User: Which surface of the target does this antibody Fv cover? The target is a Lysobacter protein of the "ATP-binding sugar transporter from pro-phage" family, possibly a single domain of it.

Target sequence: MTSPFENMDDVLFETLGVVARIERDGGHTVRSLIMVRDGVERLGEFQQVIGRARHVVARNSEWVFRRGDEVTLDGRTQSVETLVRDDGLINEAILHG

Starting Fv: VH: QVQLQESGAELMKPGASVKLSCKTSGYSLKHVIVEWLKQRPGHGLEWVGEILLNYGDPKYNEKFKGRATFTADTSSNMAYMQLSSLTTEDSAIYYCARIDFSHNRLMYYWGQGTSVTVSS VL: DIVMTQSPSSLSVSAGEKVTLSCKSSQSLLYGDGEYNYLAWYQQKPGQAPKLLIYGASIRGSGVPDRFTGSGSGTDFTLTISSVQAEDLAVYYCQNEDLGSETFGAGTKLELK

Co-folded model of the target and the binder:
């Protein structure tokens, strides 16, 4: 049986998520329901804003991002730069490109 | 209840273009994909491609890239496939299908198919 | 392209029998660091559009009876019908869910005696 927290995540993804296409290793393209956070501030060593990036969030049961994954949404393809969070239920990655 | 209506049968000459339509009705267009499949008699199913209805973001089977064009009109819940440079090999039944992608469950709803006949 | 090979090409059985259909892919369909296999099964009854039975190799689609079970991983997949009914007369297709090389198997035709 799923935990109450897993059920909350499912509701959030169904409400706020979008279907994206994800390609890994240049060959395989799949569909995944993800959340998108635009304009997330990037901070430097001294807490100064050095830029803004799109973040993507997926449920670990569906997809765990890696550096180099290509995420396509709205006809735009961006690459995963790094994971910034993985709590075992959801994972979040920064996109660049 | 989700229902799909496809356009009627088409009789075409080689070299022509055809535009097929697929109207989806029902609730919520969030997370909706319209997929197009081809089925020739005596041949199995062939994926032509798909489009994200809300975003107009198509993906094509490489075999049809350059000849197939998908579009969508979300205000009317319409998806379209245009296929150009027709040959007799394009004679087939073309299905549209709606995929509601949620909860790691796929919900597929299919049209009845549109027959396209290409003859010289 | 990923080749999907189905066997047998046709099968004739009596109602109530257990049926096992095979689908093999030329490459693994297990992507993304999880256990999800990008493999679907479809049923197409005579004169009808295809209908999704199974996705993710083992997940039943909405409204699909419990007698249909998908199993397998990687390159070898099985659709099992635990007790075939008259209404199960159809062609069954497997499909890889990889959009870059998306292909269907040639199908297995199920006939009832």
């Amino acid at each position: 049986m799923t935990s109450p927290f897993e059920n909350m995540d499912d509701v959030l993804f169904e409400t706020l998520g979008v279907v994206a296409r994800i390609e890994r290793d240049g060959g395989h393209t799949v569909r995944s329901l993800i959340m998108v956070r635009d304009g997330v501030e990037r901070l430097g060593e001294f807490q100064q804003v050095i830029g803004r990036a799109r973040h993507v969030v997926a449920r670990n049961s569906e997809w765990v991002f890696r550096r180099g994954d290509e995420v396509t949404l709205d006809g735009r393809t961006q690459s995963v730069e790094t994971l910034v969070r993985d709590d075992g239920l959801i994972n979040e990655a920064i996109l660049h490109g | 209840q989700v229902q799909l209506q496809e356009s009627g049968a088409e009789l075409m000459k080689p070299g022509a273009s055809v535009k097929l339509s697929c109207k989806t009705s029902g609730y919520s267009l969030k997370h909706v994909i319209v997929e197009w499949l081809k089925q020739r008699p005596g041949h199995g199913l062939e994926w032509v491609g798909e489009i994200l209805l809300n975003y107009g973001d198509p993906k094509y089977n490489e075999k049809f890239k350059g000849r197939a064009t998908f579009t969508a009109d979300t205000s009317s819940n319409m998806a379209y496939m245009q296929l150009s440079s027709l040959t007799t090999e394009d004679s087939a039944i073309y299905y549209c299908a709606r995929i509601d992608f949620s909860h790691n469950r796929l919900m597929y709803y299919w049209g009845q198919g549109t027959s396209v006949t290409v003859s010289s | 392209d990923i080749v999907m090979t189905q066997s047998p090409s046709s099968l004739s059985v009596s109602a109530g029998e257990k049926v096992t259909l095979s689908c093999k892919s030329s490459q693994s369909l297990l992507y993304g660091d999880g256990e999800y296999n990008y493999l679907a099964w479809y049923q197409q009854k005579p004169g009808q559009a295809p209908k999704l039975l199974i996705y993710g190799a083992s997940i039943r689609g909405s409204g699909v009876p419990d007698r249909f079970t998908g199993s397998g991983s990687g390159t070898d997949f099985t659709l099992t019908i635990s007790s075939v009914q008259a209404e199960d007369l159809a062609v069954y297709y497997c499909q890889n869910e990889d959009l870059g090389s998306e292909t269907f198997g040639a199908g297995t035709k199920l006939e009832l005696k």

Reply: It covers a face built mainly of strands, with a helix and loops at its edges. Target Arg21 and Arg31 meet acidic VH side chains, while target Val19 and Leu33 offer hydrophobic surface. VL lies over target His28, Thr29, Val30 and Trp63. Numbering is sequential along each chain. Every structure and binding effect here is computed, not measured.

User: VL Gly100, in CDR-L3, only grazes target Thr29. Does binding get worse or better with G100P?

Reply: Most likely neither, by the prediction, so the parent stays. Proline finds no lasting contact, which may explain why it matters little. Elsewhere, VH Asn104 gains a hydrogen bond to target Arg59.

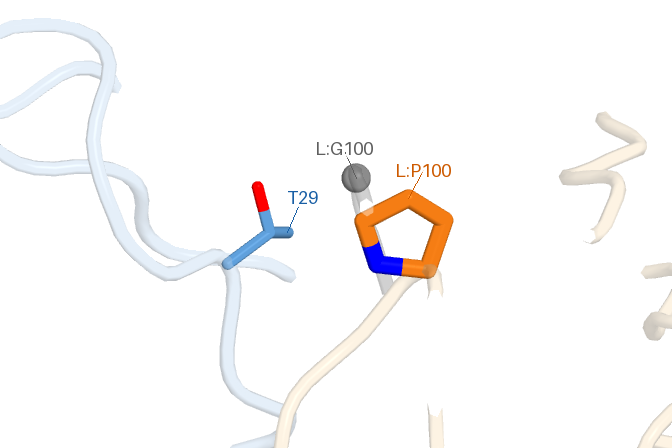
VL G100P near target Thr29, with the old side chain gray, the new one orange and target residues blue. Here and below, any dashes link polar atoms that lie close in one sampled model; only those that persist from model to model count as bonds in the text.

User: VL Tyr31, in CDR-L1, hydrogen-bonds to target His28 and rests against it and Val30. How does Y31E alter recognition?

Reply: Predicted recognition is essentially unchanged, and the mutation is not kept. Glutamate only brushes target Arg24 and His28, so the ring's contacts appear dispensable in this parent.

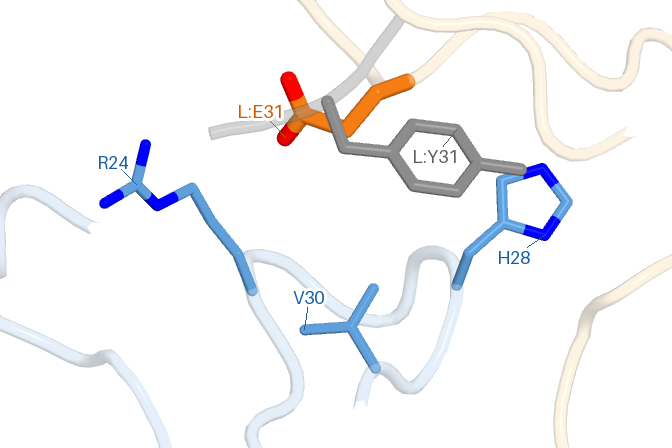
VL Y31E with target Arg24, His28 and Val30.

User: Consider VH F101Y + VL G32S. Phe101, in CDR-H3, lies against target Val19, Arg31 and Leu33; Gly32, in CDR-L1, hardly reaches target Arg24 and Trp63. Does the pair raise, lower or preserve binding?

Reply: It raises predicted binding, and this candidate becomes the parent. Tyrosine stays against target Arg31 and Leu33, and serine settles on Trp63. VL Leu99 gains contact with target Val30, while VH Tyr55 leaves target Asp74. Added hydroxyls may suit this partly polar surface, but neither mutation can take the credit alone.

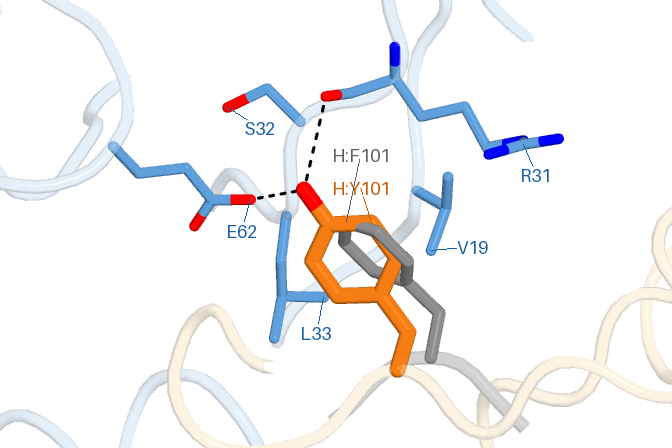
VH F101Y with target Val19, Arg31, Ser32, Leu33 and Glu62.

User: VH Asn104, in CDR-H3, skims target Arg59, and VL Ser32 touches target Trp63. What would you anticipate from VH N104K + VL S32R?

Reply: Essentially no change in computed binding, so the parent stands. Lysine forms a salt bridge with target Asp10. Arginine lies along target Glu62 and Trp63, hydrogen-bonding to the Glu62 backbone, while VH Lys59 loses its packing against target Arg21. The cost of desolvating and ordering long charged side chains may cancel the gains.

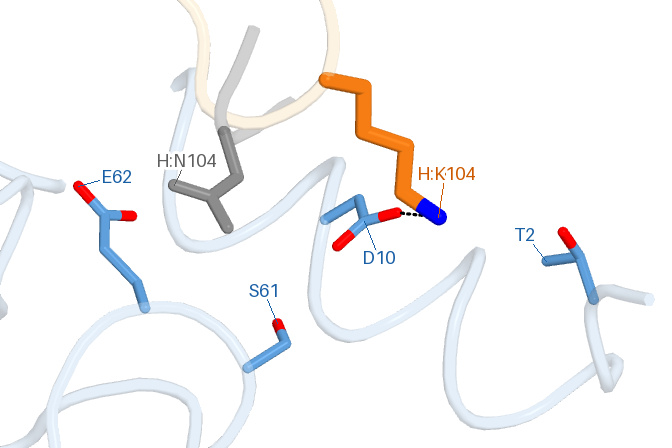
VH N104K with target Thr2, Asp10, Ser61 and Glu62.

User: VH Glu35, in CDR-H1, forms a salt bridge with target Arg31, and VL Glu97, in CDR-L3, grazes target Thr29. Quick check on VH E35I + VL E97D: gain, loss or wash?

Reply: A predicted loss, and the pair is dropped. Isoleucine scarcely reaches target Arg31, and aspartate holds no stable contact. Packing also disappears between VH His103 and target Glu14, and between VL Tyr31 and target Val30, though VL Tyr38 gains target His28. Either mutation may shift neighbouring loops, so the missing salt bridge need not be the cause.

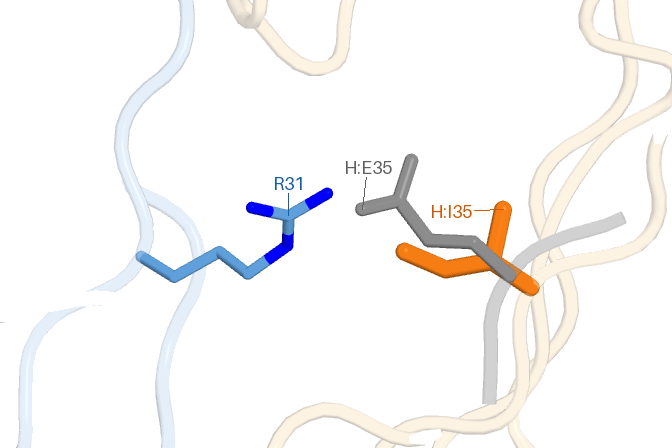
VH E35I with target Arg31.

User: VH Ile99, in CDR-H3, makes only glancing contact with target Arg31. Is binding worse or better with I99E?

Reply: Worse, the prediction suggests, so isoleucine stays. Glutamate forms a salt bridge with target Arg31, and VH Tyr101 gains contacts with target Ser32 and Leu33. However, VH His103 loses contacts with target Glu14, as does VL Tyr31 with target His28. Another acid beside an already paired arginine may cost more to bury than it returns.

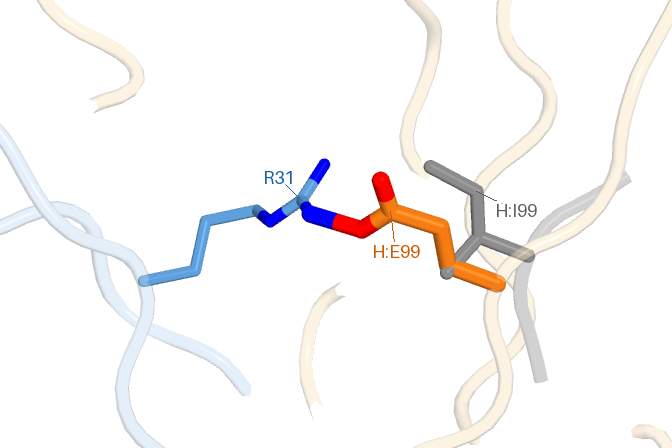
VH I99E with target Arg31.

User: VH Ile33, in CDR-H1, leans on target Arg31, and VL Tyr31 now lies against target His28, Val30 and Trp63. How does VH I33M + VL Y31D alter recognition?

Reply: Predicted recognition worsens greatly, and the parent is retained. The candidate has no reliably modelled placement on the target, so contacts cannot explain the result. Glutamate's tolerance at VL position 31 casts some suspicion on the methionine, but aspartate is shorter and the parent differs.

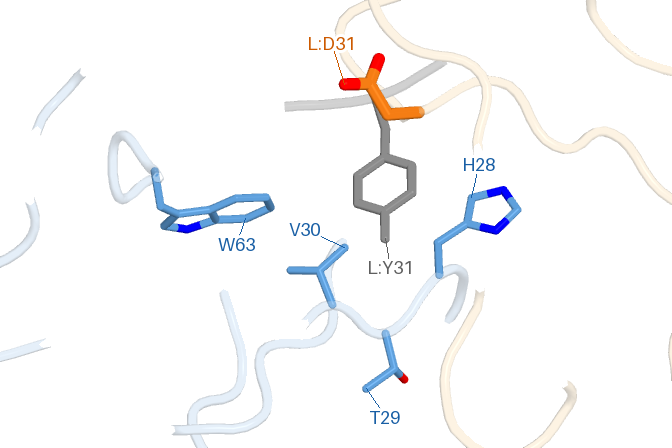
VL Y31D with target His28, Thr29, Val30 and Trp63.

User: Consider VH H103P in CDR-H3. The histidine touches target Glu14 and hydrogen-bonds to it through both backbone and side chain. Does the mutation raise, lower or preserve binding?

Reply: It raises modelled binding and is carried forward. Proline gives up those hydrogen bonds but nestles among target Asp10, Phe13, Glu14 and Leu33, where helix meets strand. Its compact ring probably fits there and may stiffen the loop. VH Asp57 also trades its salt bridge with target Arg21 for hydrogen bonds to the backbone of target Asp74 and Gly75.

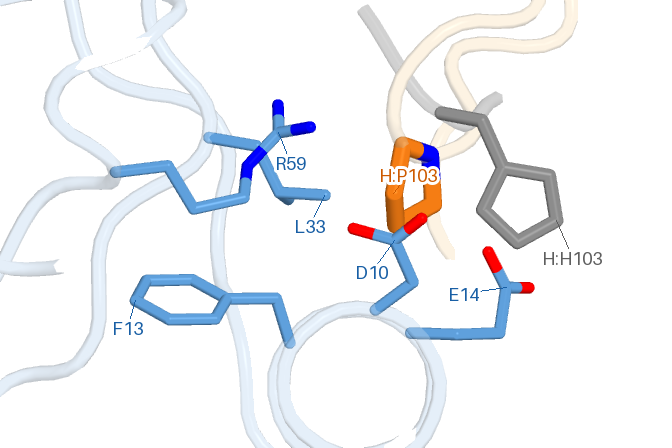
VH H103P with target Asp10, Phe13, Glu14, Leu33 and Arg59.

User: VL Ser32 still rests on target Trp63. What outcome would you anticipate for S32Y?

Reply: Essentially no predicted change, so serine remains. Tyrosine spans target Arg24 and Trp63, while VL Tyr38 loses a hydrogen bond to the target's Glu62 backbone. The position seems to accept bulk without rewarding it.

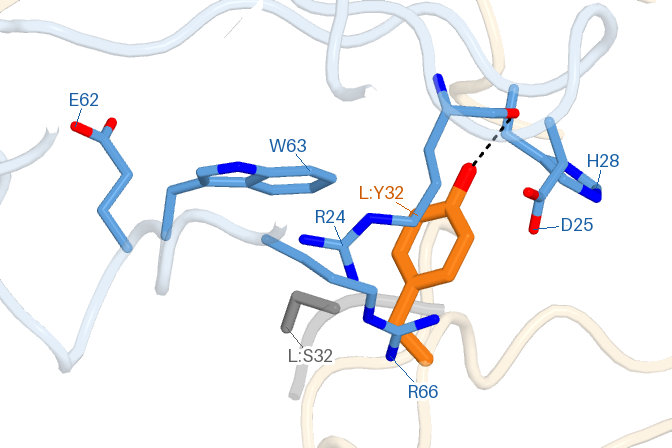
VL S32Y with target Arg24, Asp25, His28, Glu62, Trp63 and Arg66.

User: VH Lys59, in CDR-H2, lies along target Arg21 and Thr29. Is K59Q a gain, a loss or a wash?

Reply: A computed loss, so lysine is kept. Glutamine touches target Arg21 but no longer Thr29, although VH His31 and VL Leu99 gain contacts. Lysine's reach or charge may matter, but the contacts give no clear explanation.

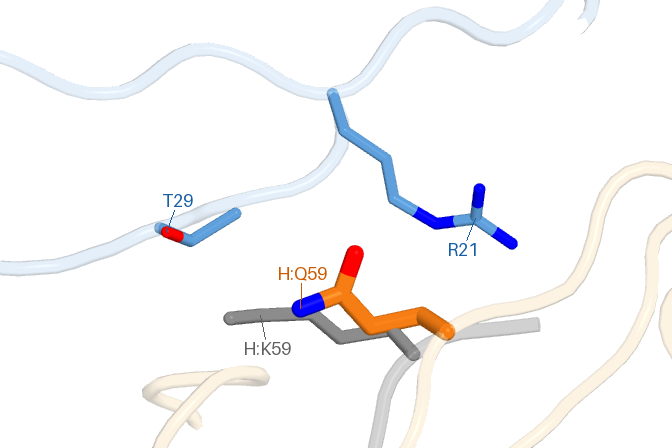
VH K59Q with target Arg21 and Thr29.

User: VL Gly34, in CDR-L1, has no persistent contact with the target. Does binding get worse or better with G34P?

Reply: Better, most likely, according to the prediction, and this is the new parent. Proline sits against target Ser61, Glu62 and Trp63. VL Ser32 leaves that tryptophan and hydrogen-bonds through its backbone to target Arg24, while VH Pro103 slips off target Phe13. Replacing flexible glycine plausibly steadies the loop while adding contact surface.

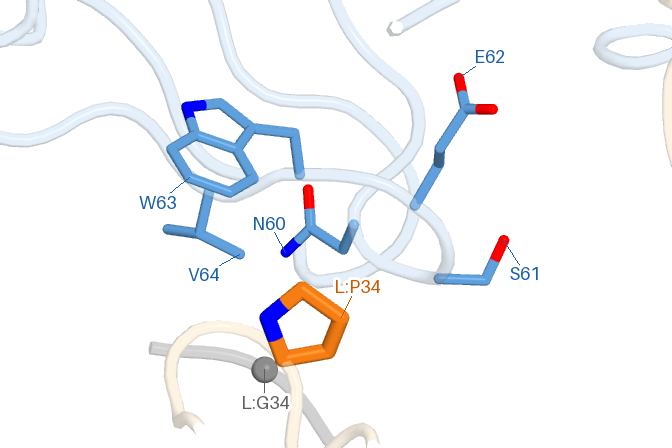
VL G34P with target Asn60, Ser61, Glu62, Trp63 and Val64.

User: VH Tyr101 now covers target Val19, Arg31, Leu33 and Glu62, hydrogen-bonding to Glu62 and the Arg31 backbone. How does Y101E alter recognition?

Reply: Modelled recognition is about the same, and tyrosine stays. Glutamate keeps contact with target Val19 and forms a salt bridge with Arg31, but sits near the negative charge of Glu62. The new attraction may roughly balance that repulsion and the lost ring.

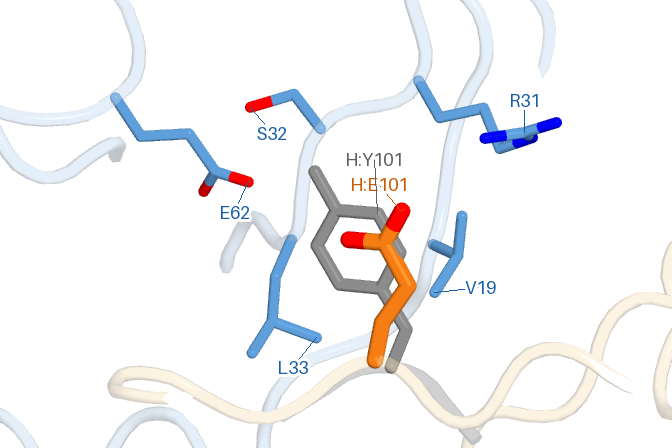
VH Y101E with target Val19, Arg31, Ser32, Leu33 and Glu62.

User: Consider VH S102T, where the CDR-H3 serine just brushes target Glu14. Does it raise, lower or preserve binding?

Reply: It preserves predicted binding, leaving the parent as it is. Threonine touches target Glu14 just as lightly, so its extra methyl group apparently finds little to do.

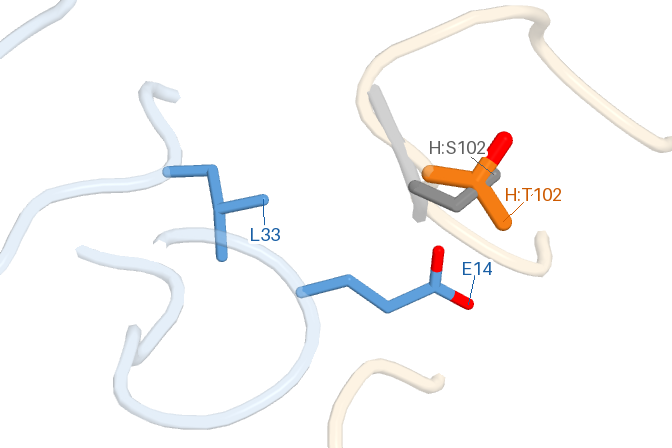
VH S102T with target Glu14 and Leu33.

User: VH Lys30, in CDR-H1, skims the target from Thr15 to Val19. What would you anticipate from K30R?

Reply: Essentially no change in expected binding, and it is not adopted. Arginine hydrogen-bonds to the target backbone at Thr15, Gly17 and Val19. It also rests on target Val18, which VH Tyr55 gives up. These bonds may merely replace ones made with water.

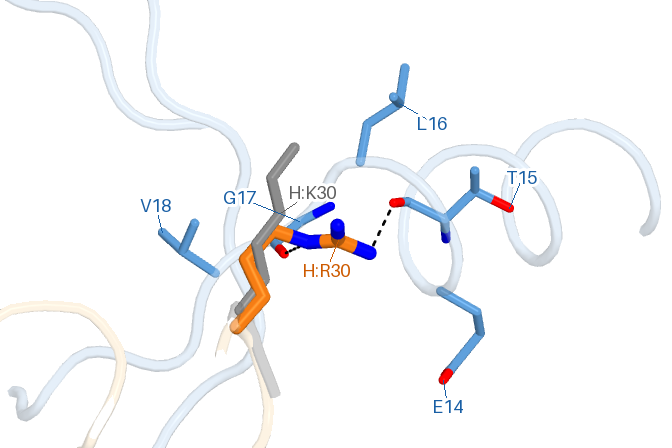
VH K30R with target Glu14, Thr15, Leu16, Gly17 and Val18.

User: VH Glu35 still has its salt bridge to target Arg31. Quick check on E35R: gain, loss or wash?

Reply: A predicted wash, so glutamate remains. The new arginine puts a positive charge near target Arg31, and VH His31 and Tyr55 lose contacts. VH Asp57 regains its salt bridge with target Arg21, which may partly compensate. The contacts do not fully explain this tolerance, but the original bridge appears dispensable here.

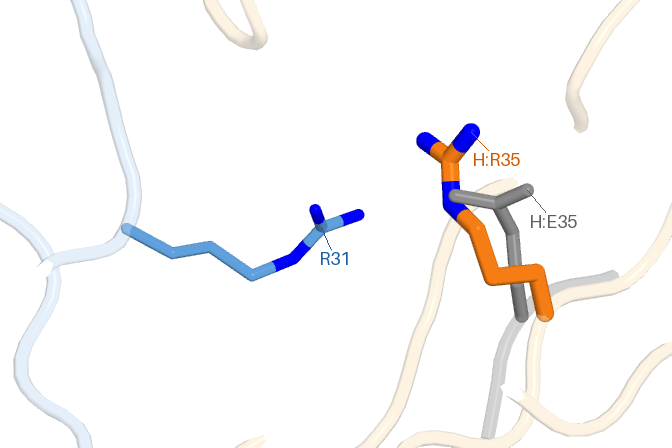
VH E35R with target Arg31.

User: VH Tyr55, in CDR-H2, lies across target Val18, Leu73 and Asp74. Is binding worse or better with Y55V?

Reply: Most likely neither, as computed, and the parent holds. Valine only just reaches target Asp74, suggesting that the ring's packing at this edge contributes little.

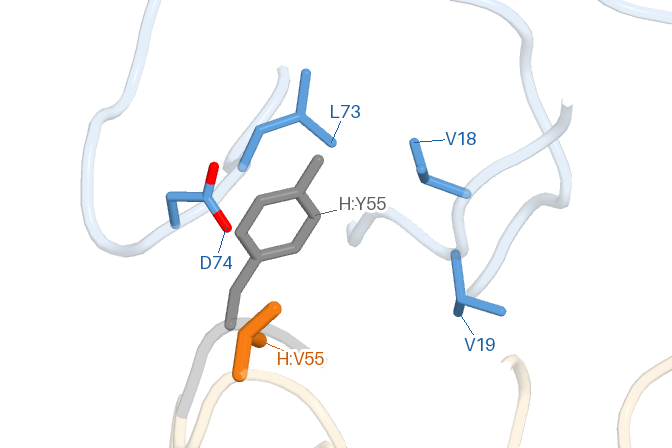
VH Y55V with target Val18, Val19, Leu73 and Asp74.

User: Which design comes out best overall?

Reply: The one carrying VH F101Y + VH H103P + VL G32S + VL G34P. It is predicted to bind far better than the starting Fv, with a confidently modelled interface.

Its sequence: VH: QVQLQESGAELMKPGASVKLSCKTSGYSLKHVIVEWLKQRPGHGLEWVGEILLNYGDPKYNEKFKGRATFTADTSSNMAYMQLSSLTTEDSAIYYCARIDYSPNRLMYYWGQGTSVTVSS VL: DIVMTQSPSSLSVSAGEKVTLSCKSSQSLLYSDPEYNYLAWYQQKPGQAPKLLIYGASIRGSGVPDRFTGSGSGTDFTLTISSVQAEDLAVYYCQNEDLGSETFGAGTKLELK

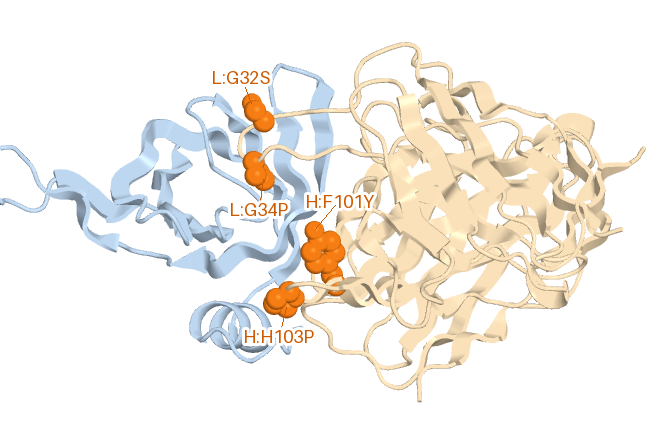
The whole final complex, with the target pale blue, the binder pale orange and side chains that differ from the start as orange spheres.

User: What does this target want from a binder?

Reply: The predictions favor compact, rigid side chains on either side of the strand face. The clearest cases are proline at VH 103, against the target's helix and Leu33, and proline at VL 34, against target Ser61 to Trp63. VH Tyr101 and VL Ser32 help as a pair, though each position tolerates other chemistry.

At the centre, the favored design surrounds target Arg31 with hydrophobic VH Ile33 and VL Leu99, while acidic VH Glu50 pairs with target Arg21 and Arg31. VH Leu52 covers target Val19, VL Asp98 hydrogen-bonds to target His28, and VL Asp33 pairs with target Arg66. None of these is mutated alone, so their importance is inferred from the structure.

The predictions also favor keeping lysine at VH 59 and isoleucine at VH 99. They disfavor VH E35I + VL E97D and, most strongly, VH I33M + VL Y31D. Extra salt bridges and longer side chains at the rim bring no predicted benefit in these candidates, so close fit looks more useful here than added charge.